# A minibinder for the benzoate 1,2-dioxygenase beta subunit

The starting design was an 81-residue minibinder that rested a loop and its first helix against the benzoate 1,2-dioxygenase beta subunit of the pseudomallei group. All structures and binding outcomes here are predictions, with no experimental measurements behind them.

Target: MKTIDLADIQAFLYRESRLLDDKAWDAWLDCYRADAVFWMPSWDDADALVTDPQREISLIYYPNRQGLEDRVFRIKTERSSATVPDTRTSHNIANVERESADGDVHTVRFNWHTLSYRYKTVSSYFGMSRYAIDFSGDAPKIVSKYVVLKNDYINQLIDIYHI

Starting design: GKEEVIYREVDGLRVKIDIKDKVAEVYYKDEDDPEGFYEGDEPVLEVDLKNLNEQSMPGDFLISLKAIYKTLKVVKDYLEQ

Backbone model:
């Protein structure tokens, strides 16, 4: 069993965010275990986060990595079009805390803020995330990514590369 | 064939569910004609009926996350009836 400290967790989180900012899609996907859950719940009409992605609407919900792979494929296809402007992002992660560890799986939470530039406009998205990260192999792998978006209005749809 | 376009309304938004094309399109209602809509413009939100997690915003419109939730719920409820 590996000894994992907070600095190891932070290094992984910073790398995962940088891979998105650098548009290193294949390396970013490799940060995820094949069965990883990726979930950004909706805020319902009573201002509560939905709690059951099987029965309730989510902004993004993928029960395994295939959804991320499909989305990355579409991003690459859209980017080959001369008519689609690139989005530039800057991910900022703060207040990283380990909530628990169960064997080699560590659950962590953090606050995030992403600046996004497209169409001559800077958009700002923010919230908190909770990751479960498996450290058992040669490289860490995300097994669960839970993202809470705290904006209540948006002028561009938030996508996997904003979070 | 038989045409399957269904309209629903929620909170100043009109949801056009196109069964043939397997897409839902969301529009703001016409300010000058509350009963009308303008299908020639880009929708505020576009949703794949085969996967409600696949959305896009073809235009550059401001929309609330509550409105997104409500329109997705309208589509989901229709598909599950």
């Amino acid at each position: 069993m590996k000894t994992i400290d907070l600095a190891d967790i932070q290094a992984f989180l910073y790398r995962e965010s940088r891979l998105l900012d650098d548009k290193a899609w294949d390396a970013w996907l490799d940060c995820y275990r094949a069965d990883a859950v990726f979930w950004m719940p909706s805020w319902d009409d009573a201002d509560a986060l939905v709690t059951d992605p099987q029965r309730e609407i989510s902004l993004i919900y993928y029960p395994n990595r295939q959804g991320l792979e499909d989305r990355v494929f579409r991003i690459k296809t859209e980017r080959s079009s001369a008519t689609v402007p690139d989005t530039r992002t800057s991910h900022n992660i703060a207040n990283v805390e380990r909530e628990s560890a169960d064997g080699d799986v560590h659950t962590v939470r953090f606050n995030w803020h992403t600046l996004s530039y497209r169409y001559k406009t800077v958009s700002s998205y923010f919230g908190m995330s909770r990751y479960a990260i498996d450290f058992s192999g040669d490289a860490p792998k995300i097994v669960s990514k839970y993202v809470v978006l705290k904006n209540d209005y948006i002028n561009q749809l938030i996508d996997i590369y904003h979070i | 064939g038989k045409e399957e376009v269904i309209y629903r309304e929620v909170d100043g938004l009109r949801v056009k569910i196109d069964i043939k094309d397997k897409v839902a399109e969301v529009y703001y209602k016409d300010e000058d004609d509350p009963e009308g809509f303008y299908e020639g413009d880009e929708p505020v939100l576009e949703v794949d009926l085969k996967n409600l997690n696949e959305q896009s915003m073809p235009g550059d419109f401001l929309i609330s996350l509550k409105a997104i939730y409500k329109t997705l719920k309208v589509v989901k409820d229709y598909l599950e009836q």

In the binder's loop, N53 hydrogen-bonded to the backbone of target Y61, E54 formed a salt bridge with target R74, and M57, L62 and S64 lay along target Y153–L157. Binder I63 and L65 made backbone-to-backbone hydrogen bonds with target I154 and D152, respectively. On the helix, Y69, L72 and K76 lined up against target I57.

Each mutant was made from and compared with the reference, the best design up to that point. All replacements were in the binder.

## Binder position 60 and the surrounding interface

D60V+S64W replaced an aspartate with no steady partner and the serine against target Y153. The predicted loss was large. The mutant could not be placed reliably, so contacts offered no explanation.

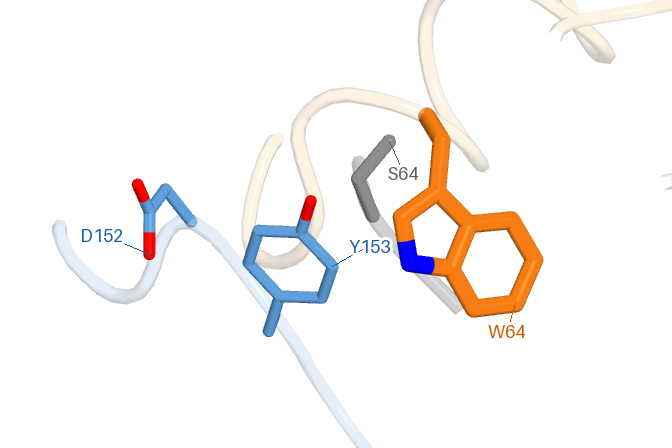
S64W near target D152 and Y153, overlaid on the reference pose, with the old side chain gray, the new one orange and target residues blue. Here and below, any dashes link polar atoms that lie close in one sampled model; some don't hold up in repeat predictions, and the text doesn't count them.

D60E+L72Y lengthened the same aspartate and changed the helix leucine resting on target I57. The modelled interaction got weaker, and the pose was too uncertain to suggest why.

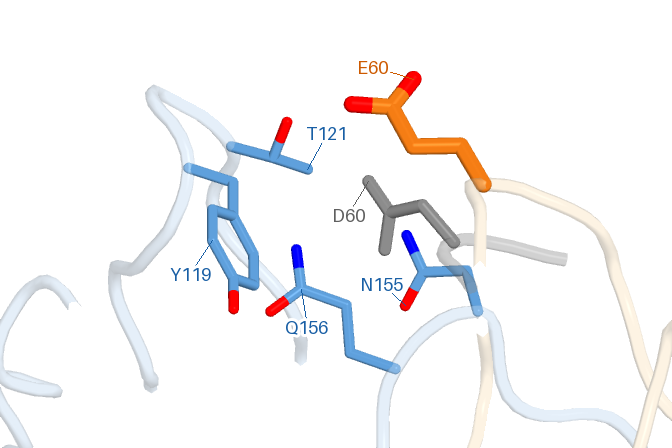
D60E with target Y119, T121, N155 and Q156.

D60I+I63Y altered that aspartate along with the isoleucine whose backbone paired with target I154. This was expected to hurt. Without a dependable pose, the fate of the backbone bond was unknown.

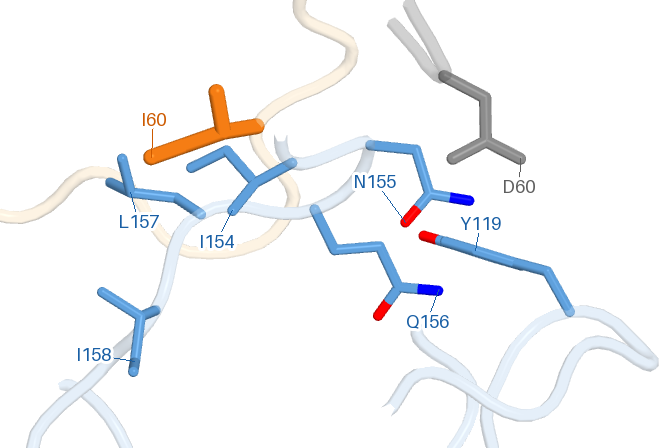
D60I overlaid on the reference pose, near target Y119 and I154–I158.

Q55F+D60N replaced a loop glutamine that grazed target L59 and L157, and neutralized the aspartate. The modelled interface improved, and this mutant became the reference. F55 packed against both leucines, while N60 brushed target Y119, N155 and Q156. Binder N53 lost its bond to target Y61. Covering hydrophobic side chains with an aromatic ring plausibly helped, though neither replacement was tested alone.

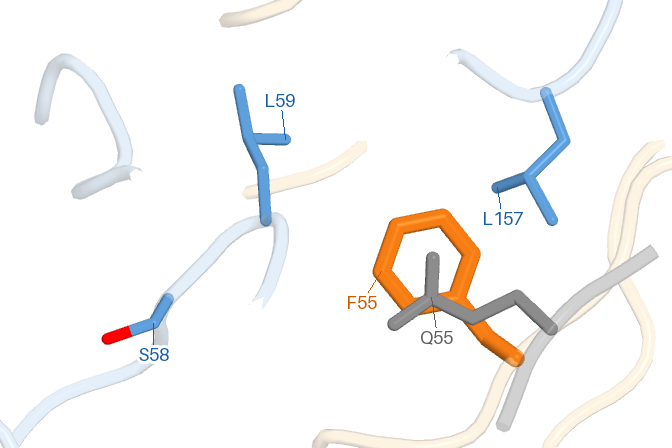
Q55F with target S58, L59 and L157.

## The binder loop between target Y61 and N155

N53H+S64Y changed the asparagine now bonded to the backbone of target S58 and the serine beside target Y153. The pair was predicted to be very damaging, and no reliable pose emerged. As with S64W, a bulky ring may have fitted poorly at position 64, but both mutants carried another replacement.

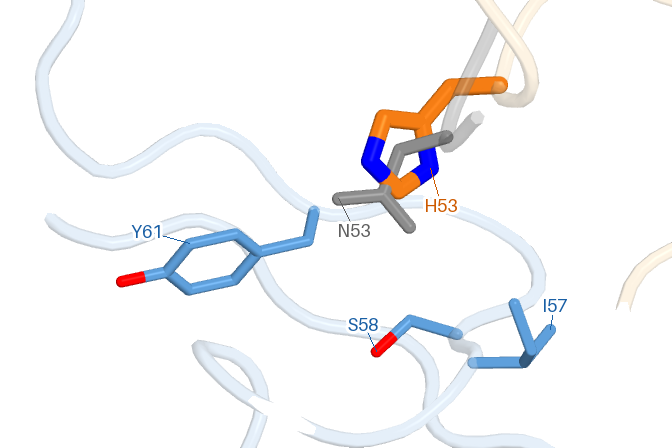
N53H with target I57, S58 and Y61.

L52Y+F55L exchanged a loop leucine that skimmed target I57 and the ring covering target L59 and L157. The result was a predicted loss. Y52 found no steady partner and L55 kept only target L157, suggesting that the smaller side chain covered the patch less well.

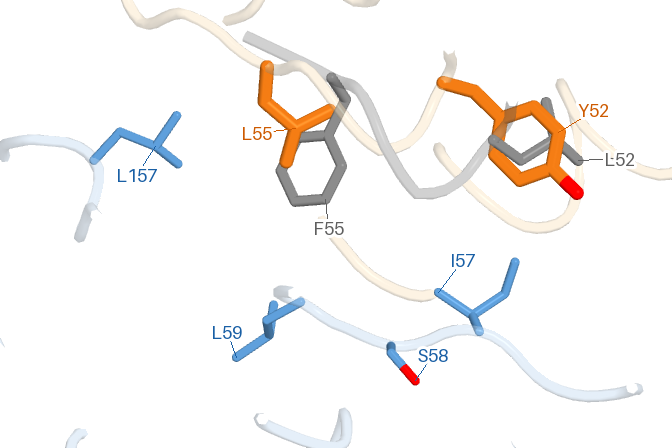
F55L and L52Y with target I57, L59 and L157.

N53W+N60L removed two loop asparagines, one bonded to target S58 and the other loosely touching target Y119, N155 and Q156. The modelled interface deteriorated. L60 settled against target Y119, but W53 only grazed target S58, L59 and Y61. The lost hydrogen bond may have outweighed the added packing.

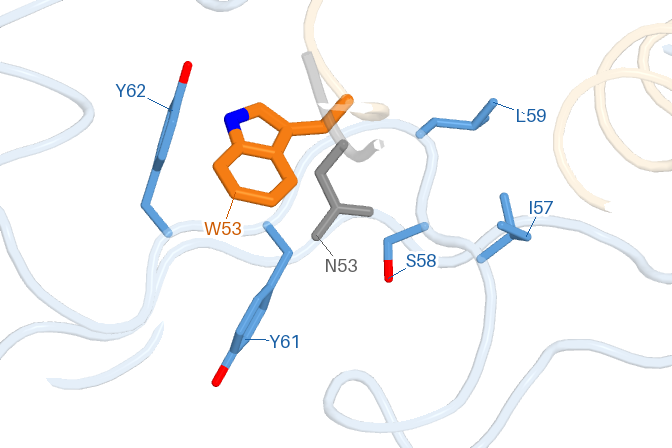
N53W with target S58, L59 and Y61.

E35D+M57Y shortened a loop glutamate without steady contacts and replaced the methionine lying along target I154–L157. A weaker modelled interaction followed. D35 remained unengaged and Y57 kept the same partners, but binder I68 lost target I154. A rigid ring may have followed this surface less easily than flexible methionine.

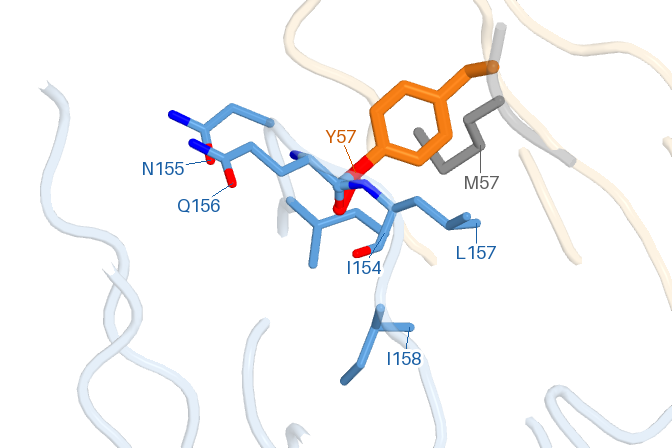
M57Y with target I154–I158.

N53W+S56V again replaced the asparagine bonded to target S58, this time with a loop serine that lacked a steady partner. It was expected to hurt considerably. W53 again made only glancing contacts, and V56 scarcely reached target L157. These contacts did not explain the size of the loss.

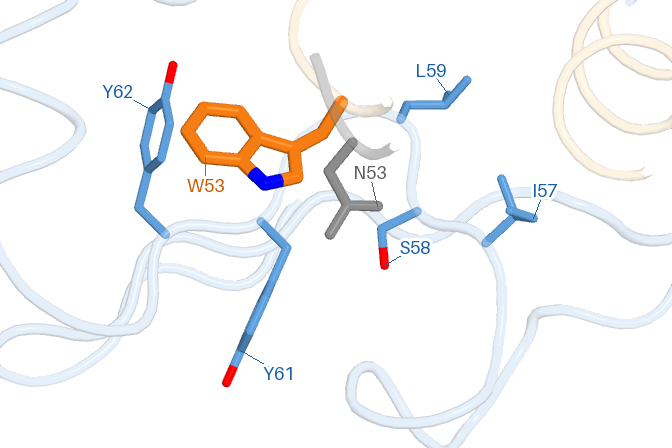
N53W beside target I57–L59, Y61 and Y62.

N60L+F61L changed two lightly engaged loop residues, the first near target Y119, N155 and Q156, the second near target I154 and N155. This was predicted to be damaging. L60 packed against target Y119, L61 stayed peripheral and binder L65 gained target N151, leaving no evident cause.

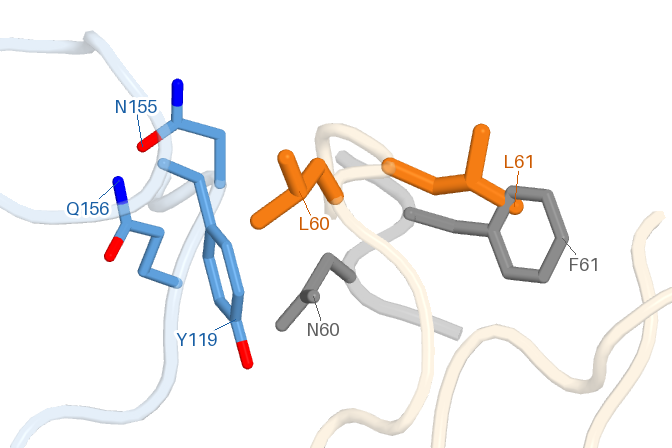
N60L and F61L with target Y119, N155 and Q156.

## The binder helix and the loop leading into it

L62E+L72K put charges in place of the loop leucine against target Y153–N155 and the helix leucine against target I57. It brought a predicted gain and became the reference. E62 kept only target Y153, while K72 retained target I57 and hydrogen-bonded to the backbone of target S58 and L59. Binder N53 also engaged target Y61, Y62 and R71. Lysine may have suited this site because its carbon chain can pack while its amino group reaches backbone carbonyls.

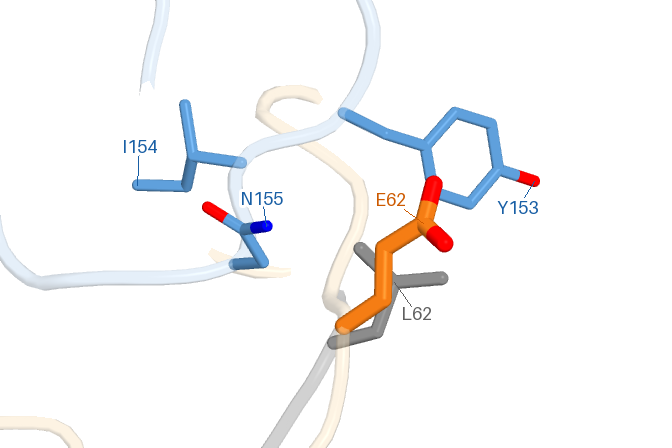
L62E with target Y153, I154 and N155.

E54V+Y69F removed the glutamate salt-bridged to target R71 and R74, and the hydroxyl of the tyrosine against target S42, D44 and I57. The modelled interaction weakened. V54 touched target L157 instead, F69 kept the tyrosine's partners, and binder N53 lost its recent contacts. Giving up the charge pairing was a likely cost.

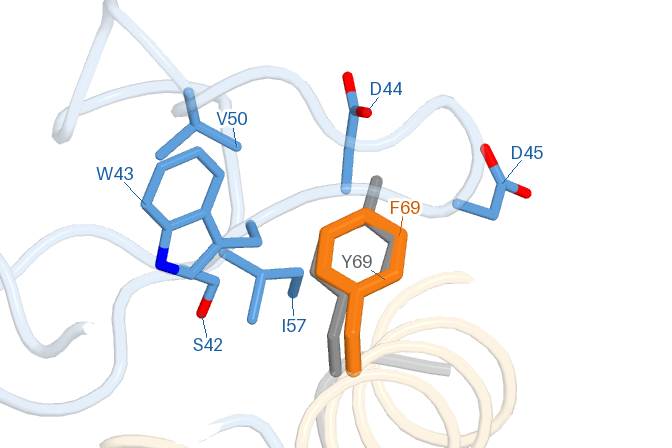
Y69F with target S42, D44 and I57.

M57S+Y69W shrank the methionine along target I154–Q156 and enlarged the same helix tyrosine. The combination gave a predicted loss. W69 added target D45 and binder N53 rearranged its bonds, but S57 packed only against target L157. Reduced coverage of the target loop may have contributed.

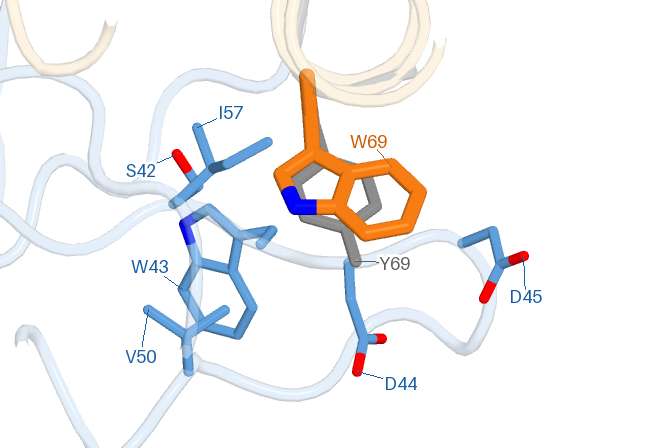
Y69W with target S42–D45 and I57.

F55Y+E62L added a hydroxyl to the ring now against target L157 and restored leucine beside target Y153. The modelled interface deteriorated. Y55 kept its partner and L62 regained target I154 and N155, but binder N53 and E54 both lost their bonds to target R71. The recovered packing apparently did not compensate.

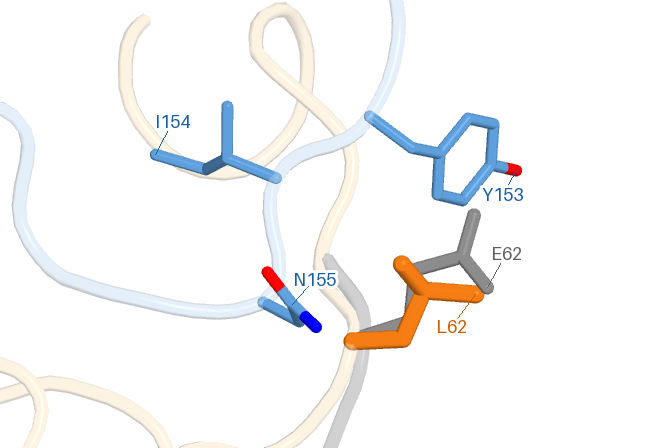
E62L with target Y153, I154 and N155.

## The binder loop near target Y61, R71 and R74

N53L+M57L replaced the asparagine engaging target Y61, Y62 and R71, and the methionine along target I154–Q156. The modelled interaction got much weaker. L57 preserved the methionine's contacts, whereas L53 merely rested on target I60. Leucine's side chain cannot hydrogen-bond, which probably mattered beside this stretch of target backbone.

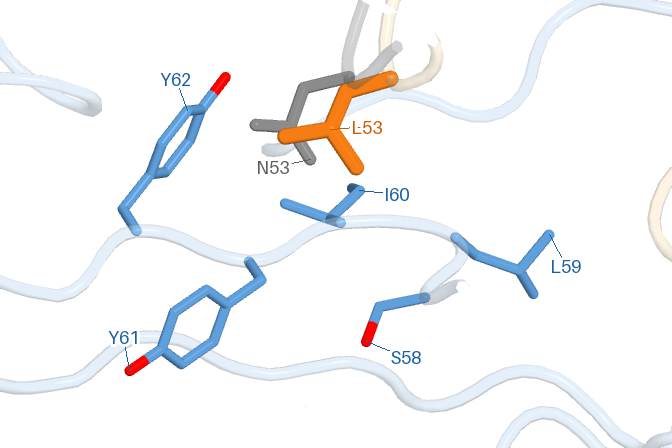
N53L with target S58–Y62.

D21K+S56F reversed the charge of a loop residue with no steady contact and enlarged the serine that grazed target L157. This was predicted to be advantageous, and it became the reference. K21 remained unengaged, while F56 packed against target R71 and R74. Binder N53 shifted to bond with the backbones of target S58 and Y61. Aromatic rings pack well on arginine, making F56 the likelier contributor, although it was not tested alone.

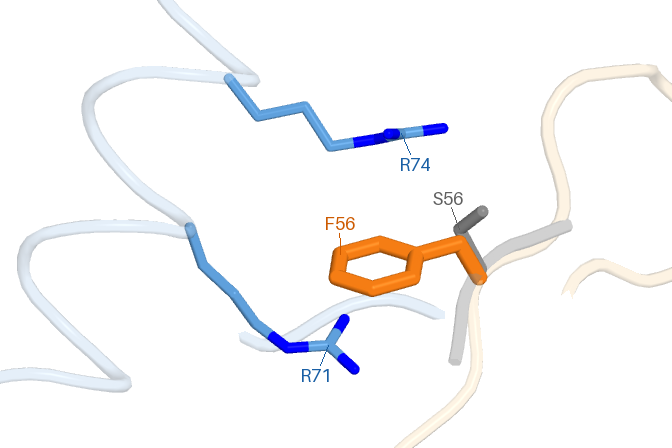
S56F with target R71 and R74, the earlier binder overlaid on the new pose.

F55M+S64D changed the serine against target Y153 and the phenylalanine that now packed against target L59, I60 and I158, its backbone bonded to target R71. The pair was expected to hurt. D64 kept the serine's partner, but M55 reached only target L157, and binder N53 lost its bond to target S58. The ring may have both filled the hydrophobic patch and positioned the loop.

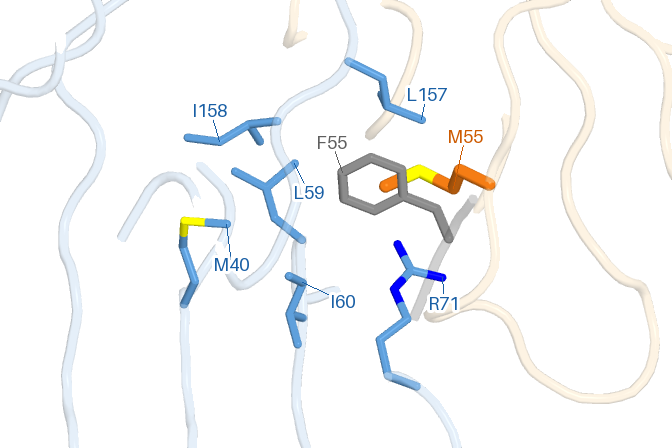
F55M with target L59, I60, R71, L157 and I158.

## The whole interface

The best design carried Q55F+D60N, L62E+L72K and D21K+S56F. It showed a large predicted gain over the start, with a confidently modelled interface.

Final design: GKEEVIYREVDGLRVKIDIKKKVAEVYYKDEDDPEGFYEGDEPVLEVDLKNLNEFFMPGNFEISLKAIYKTKKVVKDYLEQ

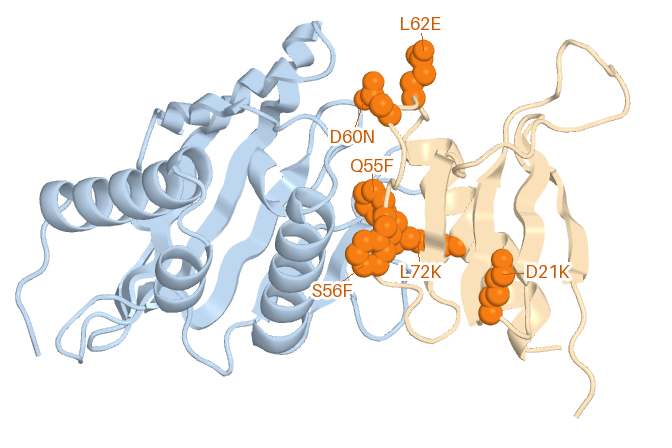
The final complex, with the target pale blue, the binder pale orange and side chains that differ from the start as orange spheres.

In the binder loop, the predictions favored a small hydrogen-bonding asparagine at 53 beside target S58 and Y61, and glutamate at 54, which ended up bonded to target Y62. They favored phenylalanine at 55 for target L59, I60 and I158, another at 56 for target R71 and R74, and flexible methionine at 57. Polar N60 and E62 sat against target Y119 and Y153, respectively.

Along the helix, the favored design placed Y69 against target S42, D44 and I57, with K72 combining packing and hydrogen bonds to the target backbone. It also kept the backbone pairing of binder I63 and L65 with target I154 and D152.

The predictions disfavored mutants that replaced binder N53, E54, F55, M57 or Y69, or put an aromatic or acidic residue in place of S64. Since replacements always came in pairs, these preferences remain inferences. Extra hydrophobic contact was not enough by itself, particularly where hydrogen bonds or salt bridges were lost.